# Editing a minibinder against an adenylate/guanylate cyclase domain-containing protein

The starting design is an 84-residue minibinder that lays its strands and loops against an adenylate/guanylate cyclase domain-containing protein from Gammaproteobacteria. Every structure and binding verdict here comes from computation, not from experiment.

Target sequence: MALKDFLKDLDDSVKVVTSSDFEVEIIETDFVPSFSDANITYDNLDTKKKKCKRLESCVLYVDIRSSAKISAERQPQTLAKMYSSFVRTMISCARYYGGHVRNIVGDRVMVVFDKENCFENAIDTAVLMNSVCNNILNKRISSFEFRTGIGIDYGKMLITKSGAIRKG

Starting design: RRLRRPFRATGVYTVEELDIADEIYRKVLDRVDPGDTPLEVEISAGLDSWTAILVAAPPDGSRVLQAFLFDRSGNLLAEHRAPL

Modelled complex:
Amino acid sequence: MALKDFLKDLDDSVKVVTSSDFEVEIIETDFVPSFSDANITYDNLDTKKKKCKRLESCVLYVDIRSSAKISAERQPQTLAKMYSSFVRTMISCARYYGGHVRNIVGDRVMVVFDKENCFENAIDTAVLMNSVCNNILNKRISSFEFRTGIGIDYGKMLITKSGAIRKG
Amino acid sequence: RRLRRPFRATGVYTVEELDIADEIYRKVLDRVDPGDTPLEVEISAGLDSWTAILVAAPPDGSRVLQAFLFDRSGNLLAEHRAPL
């Protein structure tokens, strides 16, 4: 594909999505949708439609408070094992109180809760994560002290997919 | 980002938000269980809500966390207590 044709195709798709007749349907939910939810769609450039969901609930983020020592003194393979151990442990903690892991970027894990008891569940999860980090993870990995960074927020979340399709 | 008050506030705040944070602090202190010693209060502003975390020490020397969720105007929405 020539660059000129690529730029025209891109411009055409942006025009469709930004037009006033491109319809976005937002469906309210009290439950964290599955990854395969039929009501959360990519942009459809042919039908000019998109479906999303909105959830008013808690989100929890957890990551490793950074350490210059771990970065400076370890091979990439060792760092990967340490981050994987942390992330897997945090995922397990998240699921204990019904949290849904929805994003993992490096060592940062994002957990979304169903609306019912979301604040209590998020707080209990954070306490568990900190306890497990201190009492299990740090005891088994003596070469490094993991410290959690945890944030909890409550609000309205739009749950959507990015990207576009063309189908008849 | 943190402010020097009897509680820790994270984020960037308007003058009105600081007034609401002070009111939240008073509400949190009013809800400390009898006999517990408040050790730390952290208050954070979100777009739709405020979160306050109180760490306290009951008389037996243990630690407890009390978490509070407030709406944007500072009205209590939820409260949860967890052992540390």
């Amino acid at each position: 594909m020539a660059l000129k044709d690529f730029l025209k195709d891109l411009d055409d798709s942006v025009k469709v999505v930004t037009s006033s007749d491109f319809e976005v349907e937002i469906i309210e939910t009290d439950f964290v949708p599955s990854f395969s939810d039929a009501n959360i769609t990519y942009d459809n450039l042919d039908t000019k439609k998109k479906k999303c969901k909105r959830l008013e609930s808690c989100v929890l983020y957890v990551d490793i408070r950074s350490s210059a020592k771990i970065s400076a003194e370890r091979q990439p393979q060792t760092l990967a094992k340490m981050y994987s151990s942390f992330v897997r442990t945090m995922i397990s903690c998240a699921r204990y109180y019904g949290g849904h892991v929805r994003n993992i970027v490096g060592d940062r894990v994002m957990v979304v809760f169903d609306k019912e008891n979301c604040f209590e569940n998020a707080i209990d999860t954070a306490v568990l994560m900190n306890s497990v980090c201190n009492n299990i993870l740090n005891k088994r990995i003596s070469s490094f002290e993991f410290r959690t960074g945890i944030g909890i927020d409550y609000g309205k979340m739009l749950i959507t997919k990015s990207g576009a399709i063309r189908k008849g | 980002r943190r402010l020097r008050r009897p509680f820790r506030a994270t984020g960037v705040y308007t003058v009105e938000e600081l007034d609401i944070a002070d009111e939240i602090y008073r509400k949190v202190l009013d809800r400390v269980d009898p006999g517990d010693t408040p050790l730390e209060v952290e208050i954070s502003a979100g777009l739709d809500s405020w979160t306050a975390i109180l760490v306290a020490a009951p008389p037996d020397g243990s630690r407890v966390l009390q978490a509070f969720l407030f709406d944007r105007s500072g009205n209590l929405l939820a409260e949860h207590r967890a052992p540390l």

Binder strand residues T51, A67, L69 and A78 gather around F119 on a target helix, with A67 also reaching target I123 and L69 reaching target Y154. Binder H80 lies against target E120, I123 and D124 and hydrogen bonds to D124, while binder L84 rests on target V127. From a binder loop, S49 and D48 hydrogen bond to the backbone of target Y154 and K156, respectively.

Each mutant is made from, and compared with, the working design, meaning the best design so far.

Mutant 1. Is D48V+I53V+A67F+P83G a gain-of-affinity combination? Prediction: No, computed affinity drops sharply. Before the edits, binder D48 bonds to the target K156 backbone, A67 sits against target F119 and I123, and I53 and P83 graze the target helix. The mutant cannot be placed reliably. Valine lacks aspartate's hydrogen-bonding group, and phenylalanine may crowd the space that alanine fits, but no single edit can be blamed.

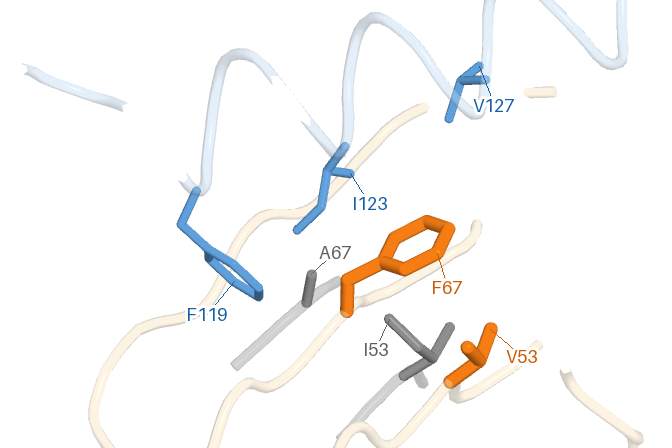
Binder edits A67F and I53V near target F119, I123 and V127, with old side chains in gray, new ones in orange and target residues in blue. Here and below, any dashes link polar atoms that lie close in one sampled model; some don't hold up in repeat predictions, and the text doesn't count them.

Mutant 2. Is R5D favourable or unfavourable for binding? Prediction: Neither; it looks neutral in the model. Neither arginine nor aspartate makes lasting contact with the target from this binder loop position, which probably explains why reversing the charge matters so little. The starting design remains the working design.

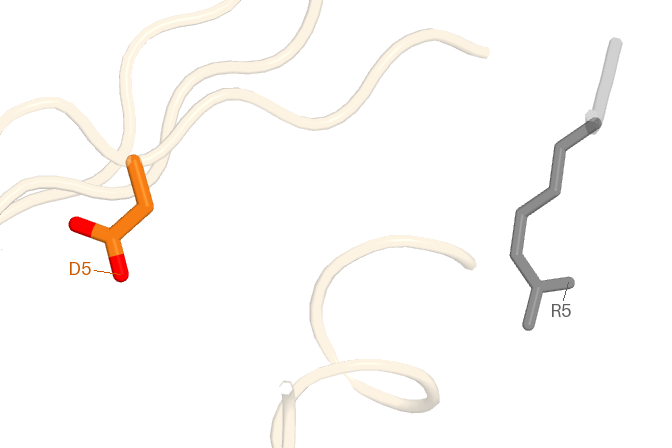
Binder edit R5D, with the old binder overlaid on the new pose and no target residue near enough to draw.

Mutant 3. What is the verdict on R8Q: tighter, looser or the same binding? Prediction: About the same. The edit replaces a positive side chain in the same binder loop with a neutral amide. Neither engages the target steadily in this pose, so there seems little to gain or lose, and the edit is not kept.

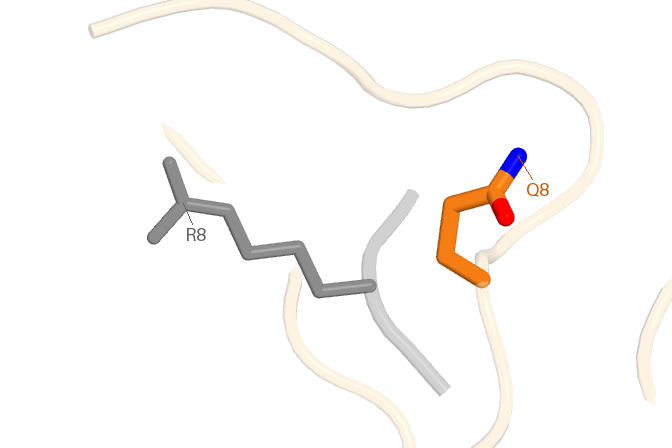
Binder edit R8Q, with the old binder overlaid on the new pose and no target residue within drawing range.

Mutant 4. Would you expect S49P+A67R+L69K+A82I to help this binder engage the target? Prediction: No, it should severely hinder engagement. Proline removes the binder S49 hydroxyl that bonds to the target Y154 backbone. A67R and L69K bring positive charges to the hydrophobic patch around target F119, where burying them is probably costly, and A82I enlarges a marginal contact. No dependable pose emerges, so these causes cannot be separated.

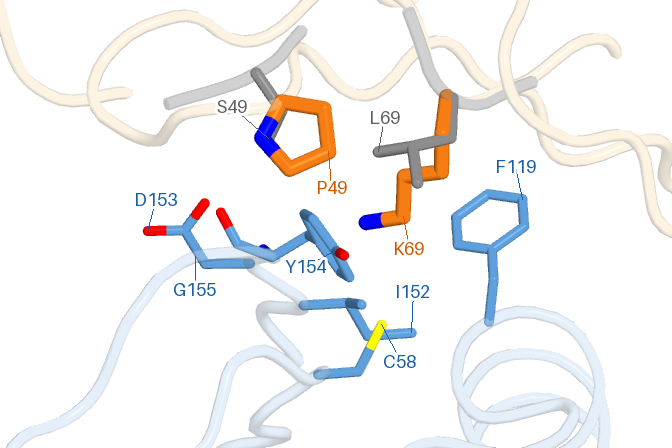
Binder edits S49P and L69K, overlaid on the earlier pose near target F119, I152, D153 and Y154.

Mutant 5. Does W50F+T51I+A82V do anything to binding at all? Prediction: Yes, it strengthens modelled binding. Binder T51 meets only target F119, whereas I51 also reaches target I152 and D153. Binder A82 skims target D124 and V127, whereas V82 settles against V127. Binder position 50 has no stable contact either way. Fuller nonpolar packing is the likely benefit, though no edit is tested alone. All three enter the working design.

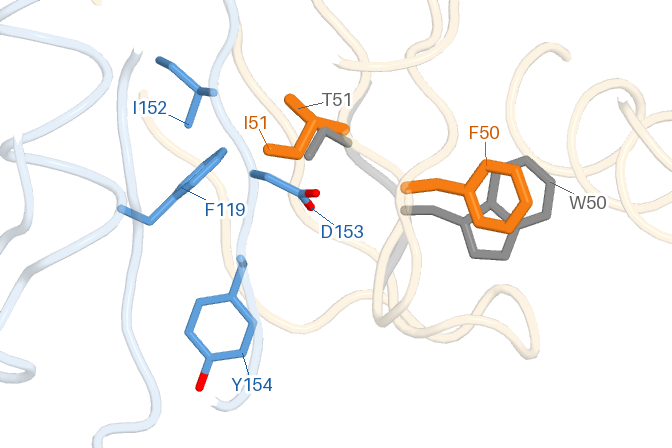
Binder edits T51I and W50F, shown with target F119, I152, D153 and Y154.

Mutant 6. If L47F+S49D+F68E+L84I were made, would you call the result a stronger or weaker binder? Prediction: Much weaker. In the working design, binder S49 bonds to the target Y154 backbone and L84 leans on target V127, while L47 and F68 only brush the target. The mutant has no trustworthy pose. The new acidic groups might spoil that bond or unsettle the binder's strand, but other causes remain possible.

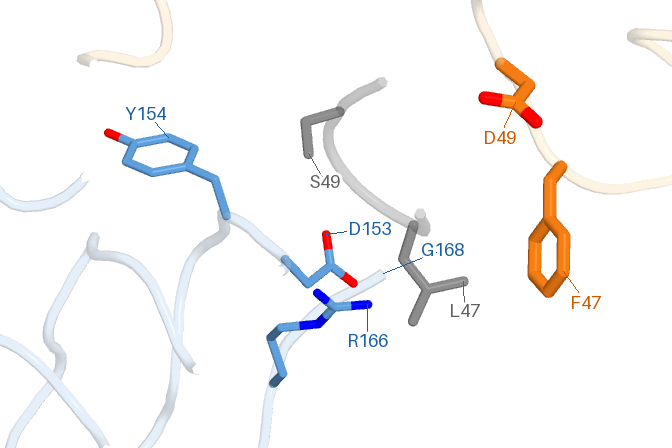
Binder edits L47F and S49D, overlaid on the earlier pose near target D153, Y154, R166 and G168.

Mutant 7. Does R4K+A67Q+L69K bring a gain in affinity? Prediction: No, expected affinity falls steeply. Binder R4 has no regular target partner, but A67 and L69 cover target F119, I123 and Y154. After the edits, the binder's placement is uncertain. As in mutant 4, longer polar or charged side chains at binder positions 67 and 69 plausibly suit this hydrophobic surface poorly.

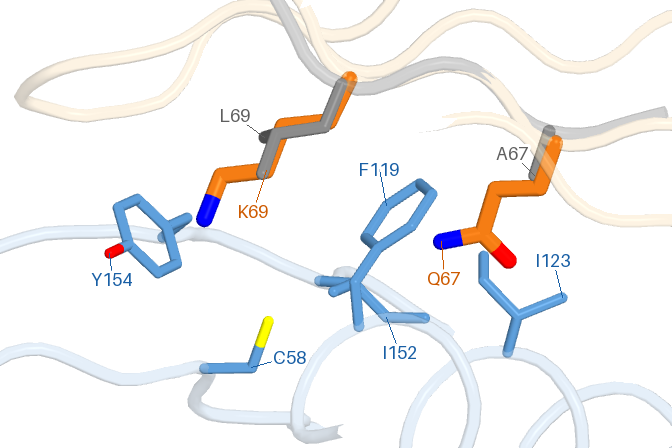
Binder edits A67Q and L69K, overlaid on the earlier pose near target F119, I123, I152 and Y154.

Mutant 8. Is R5D+P6I+R8Q+L47E favourable or unfavourable for binding? Prediction: Favourable. The pose shifts. Binder position 6 leaves target D153 for N130, binder Q8 meets target G149, and both I6 and Q8 form backbone-to-backbone hydrogen bonds with target I150. Binder D5 makes only glancing contacts. Binder position 47 trades a faint touch on target D153 for packing against K167, and binder D48 gains a salt bridge to target R166. Pairing with the target strand and matching its basic loop probably both help. R5D and R8Q look neutral alone in the starting design, but their share here is unknown. All four edits are carried forward.

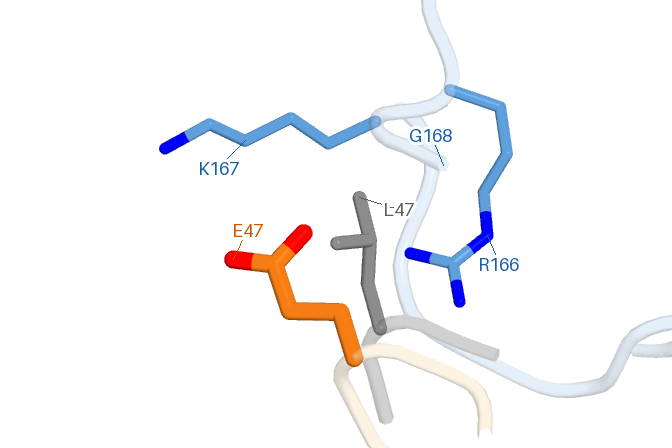
Binder edit L47E beside target R166, K167 and G168.

Mutant 9. What is the verdict on D5R+Q8R+E47A+I51T: tighter, looser or the same binding? Prediction: Looser. Binder R8 keeps the backbone bond and gains a salt bridge to target D63, but lies near the like charge of target R108. Binder A47 loses target K167, T51 loses target I152 and D153, and the bridge from D48 to target R166 disappears. Binder position 5 stays marginal. The losses apparently outweigh the new ion pair, and the working design stands.

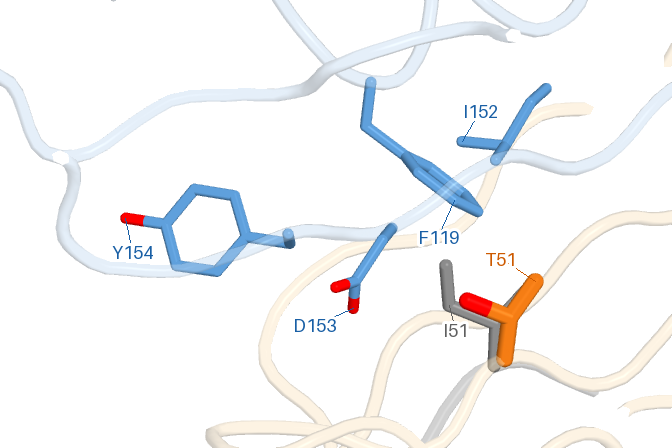
Binder edit I51T beside target F119, I152, D153 and Y154.

Mutant 10. Would you expect A78I to help this binder engage the target? Prediction: No, it should hinder engagement. Both alanine and isoleucine contact target F119 from this binder strand, so the extra bulk finds no new partner. Meanwhile, binder E47 and D48 lose their hold on target K167 and R166. The larger side chain may nudge the binder out of position.

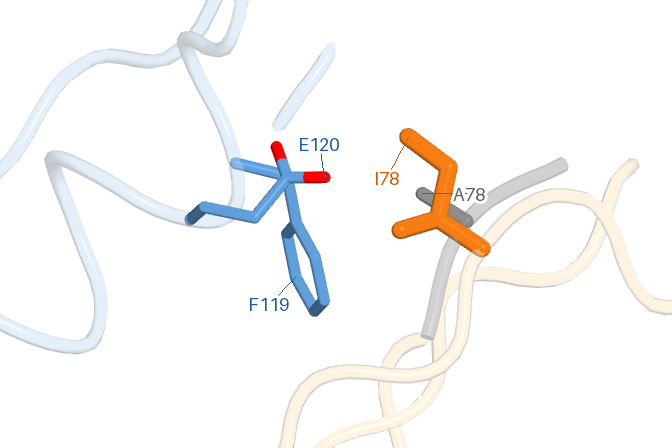
Binder edit A78I next to target F119 and E120.

Mutant 11. Does I6L do anything to binding at all? Prediction: Yes, it greatly weakens modelled binding. Binder I6 rests on target N130 and pairs with the target I150 backbone, whereas L6 holds no lasting contact. The links from binder E47 and D48 to the target's basic loop also vanish. Leucine is the same size but branches farther from the backbone, suggesting that shape matters here beyond hydrophobicity.

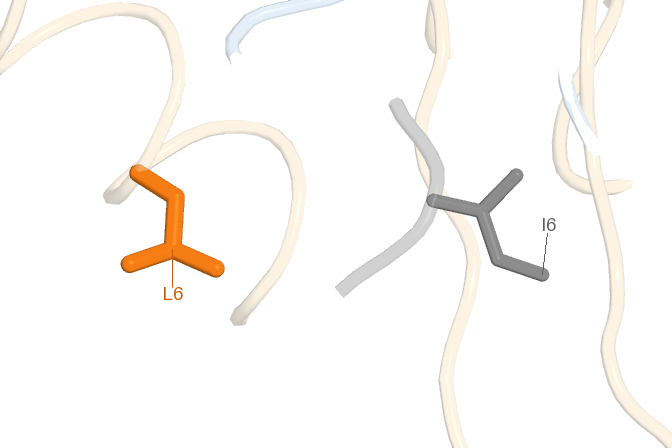
Binder edit I6L, with the old binder superimposed on the new pose and no target residue close enough to show.

Mutant 12. If F7E were made, would you call the result a stronger or weaker binder? Prediction: Far weaker. Binder loop residue F7 nestles against target A126, I150 and I152, a nonpolar site between helix and strand. Glutamate finds no stable contact, probably because its charge is better accommodated in water. Binder E47 and D48 again part from target K167 and R166.

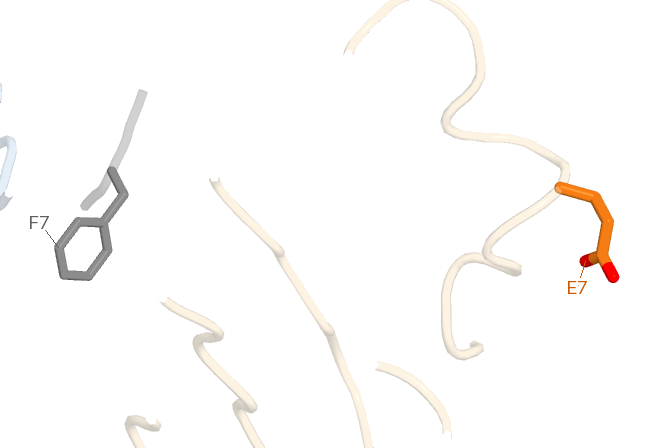
Binder edit F7E, with the old binder superimposed on the new pose and no target residue near enough to draw.

Mutant 13. Is I53V+F68W+H80Y a gain-of-affinity combination? Prediction: No, computed affinity is greatly reduced. Binder Y80 keeps histidine's partners, including the hydrogen bond to target D124, and adds target F119. Binder V53 loses a slight touch on target I123, and position 68 still only grazes target F119. These local changes hardly explain the drop, though the loss of binder E47 and D48 contacts with target K167 and R166 may contribute.

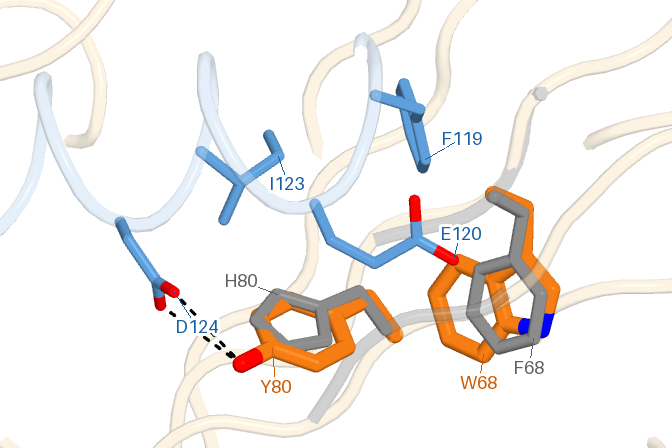
Binder edits H80Y and F68W, shown with target F119, E120, I123 and D124.

Mutant 14. Is V55L favourable or unfavourable for binding? Prediction: Favourable. Neither valine nor leucine at this binder strand position contacts the target consistently, so direct contacts do not explain the gain. Leucine might alter packing within the binder and thereby adjust how its loops meet the target. The edit joins the working design.

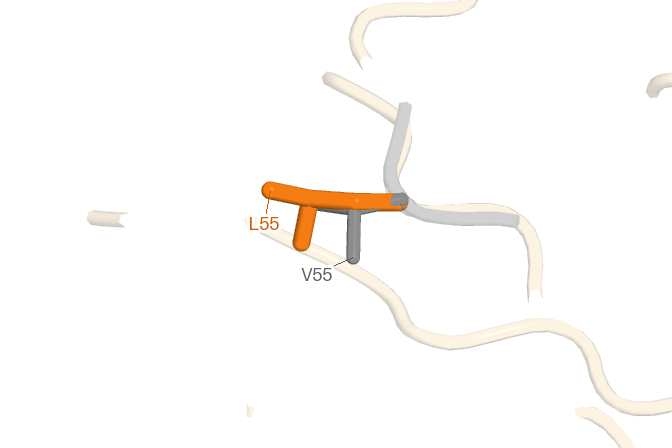
Binder edit V55L, with no target residue within drawing range.

Mutant 15. What is the verdict on F7H: tighter, looser or the same binding? Prediction: Much looser. In the current working design, binder F7 lies against target A126 and I150, and its backbone bonds to target R65. Histidine keeps none of this. Binder R4 also loses its backbone bond to target R65, and binder I6 releases target N130 and I150. Together with F7E, this suggests that the site needs a hydrophobic side chain and that a polar ring is insufficient.

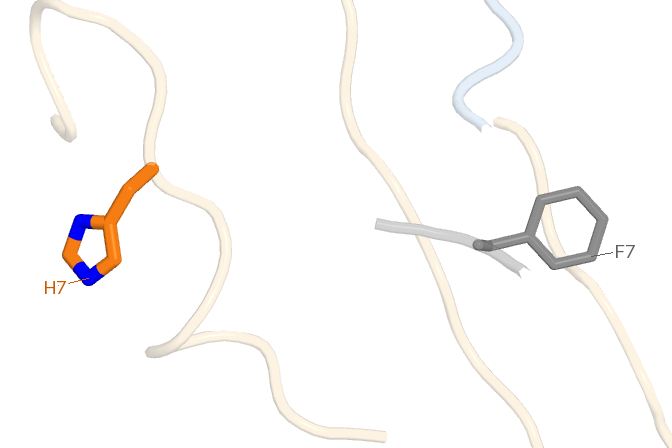
Binder edit F7H, with the old binder overlaid on the new pose and no target residue close enough to show.

Mutant 16. Would you expect L84S to help this binder engage the target? Prediction: No, it should hinder engagement badly. L84, the binder's C-terminal residue, covers target V127, while the small, polar serine has no settled contact. The backbone bond from binder F7 to target R65 goes too. Even at the end of the chain, a hydrophobic contact appears to serve as an anchor.

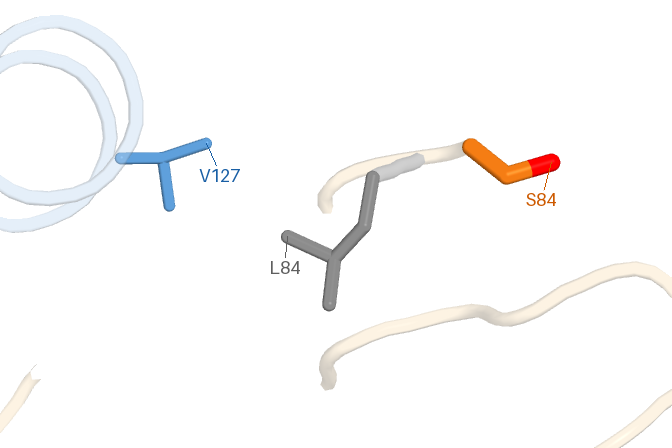
Binder edit L84S beside target V127.

Mutant 17. Does I6V do anything to binding at all? Prediction: Yes, it sharply weakens modelled binding. Binder V6 still contacts target N130 but loses the backbone pairing with target I150. Binder F7 gains contact with target I152, while D48 loses its salt bridge to target R166. Since leucine also fares poorly, isoleucine's length and its branching next to the backbone both seem necessary to hold this segment in place.

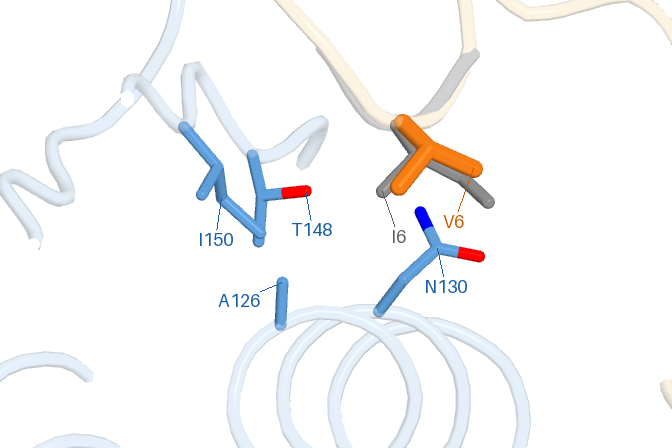
Binder edit I6V among target A126, N130, T148 and I150.

The best design overall is mutant 14, which carries R5D+P6I+R8Q+L47E+W50F+T51I+V55L+A82V. It is predicted to bind far better than the starting design, and its interface is modelled with confidence.

Final design: RRLRDIFQATGVYTVEELDIADEIYRKVLDRVDPGDTPLEVEISAGEDSFIAILLAAPPDGSRVLQAFLFDRSGNLLAEHRVPL

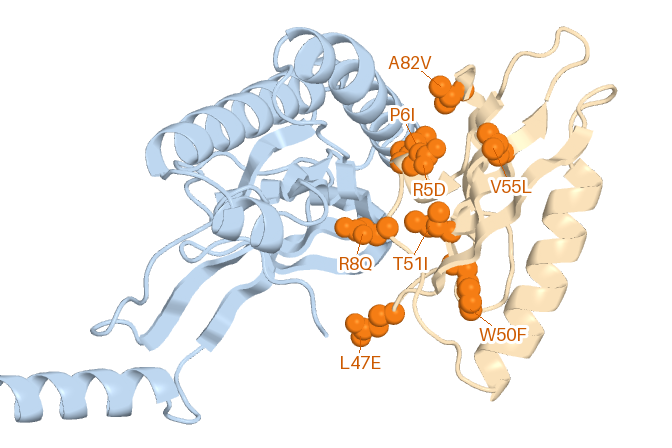
The whole final complex, with the target in pale blue, the binder in pale orange and side chains that differ from the start as orange spheres.

For this target, the predictions favour a close-fitting nonpolar face over F119, I123 and V127. The binder supplies I51, L69, V82 and L84, with small alanines at 67 and 78. Polar contacts border that face: binder H80 bonds to target D124, and binder S49 and D48 bond to the target backbone. Acidic residues at binder positions 47 and 48 appear to suit target K167 and R166.

The predictions also favour an N-terminal binder segment that pairs with the backbone of target I150. This works best with isoleucine at position 6 against target N130 and phenylalanine at 7 against target A126 and I150, while glutamine at 8 hydrogen bonds to target D63 in the final model. Leucine is preferred to valine at binder position 55, apparently for indirect reasons.

The predictions argue against polar replacements at binder positions 7 and 84, leucine or valine at 6, and isoleucine's extra bulk at 78. Charged or polar residues at 67 and 69, and replacements for D48 or S49, also look risky, although that evidence comes only from combined edits.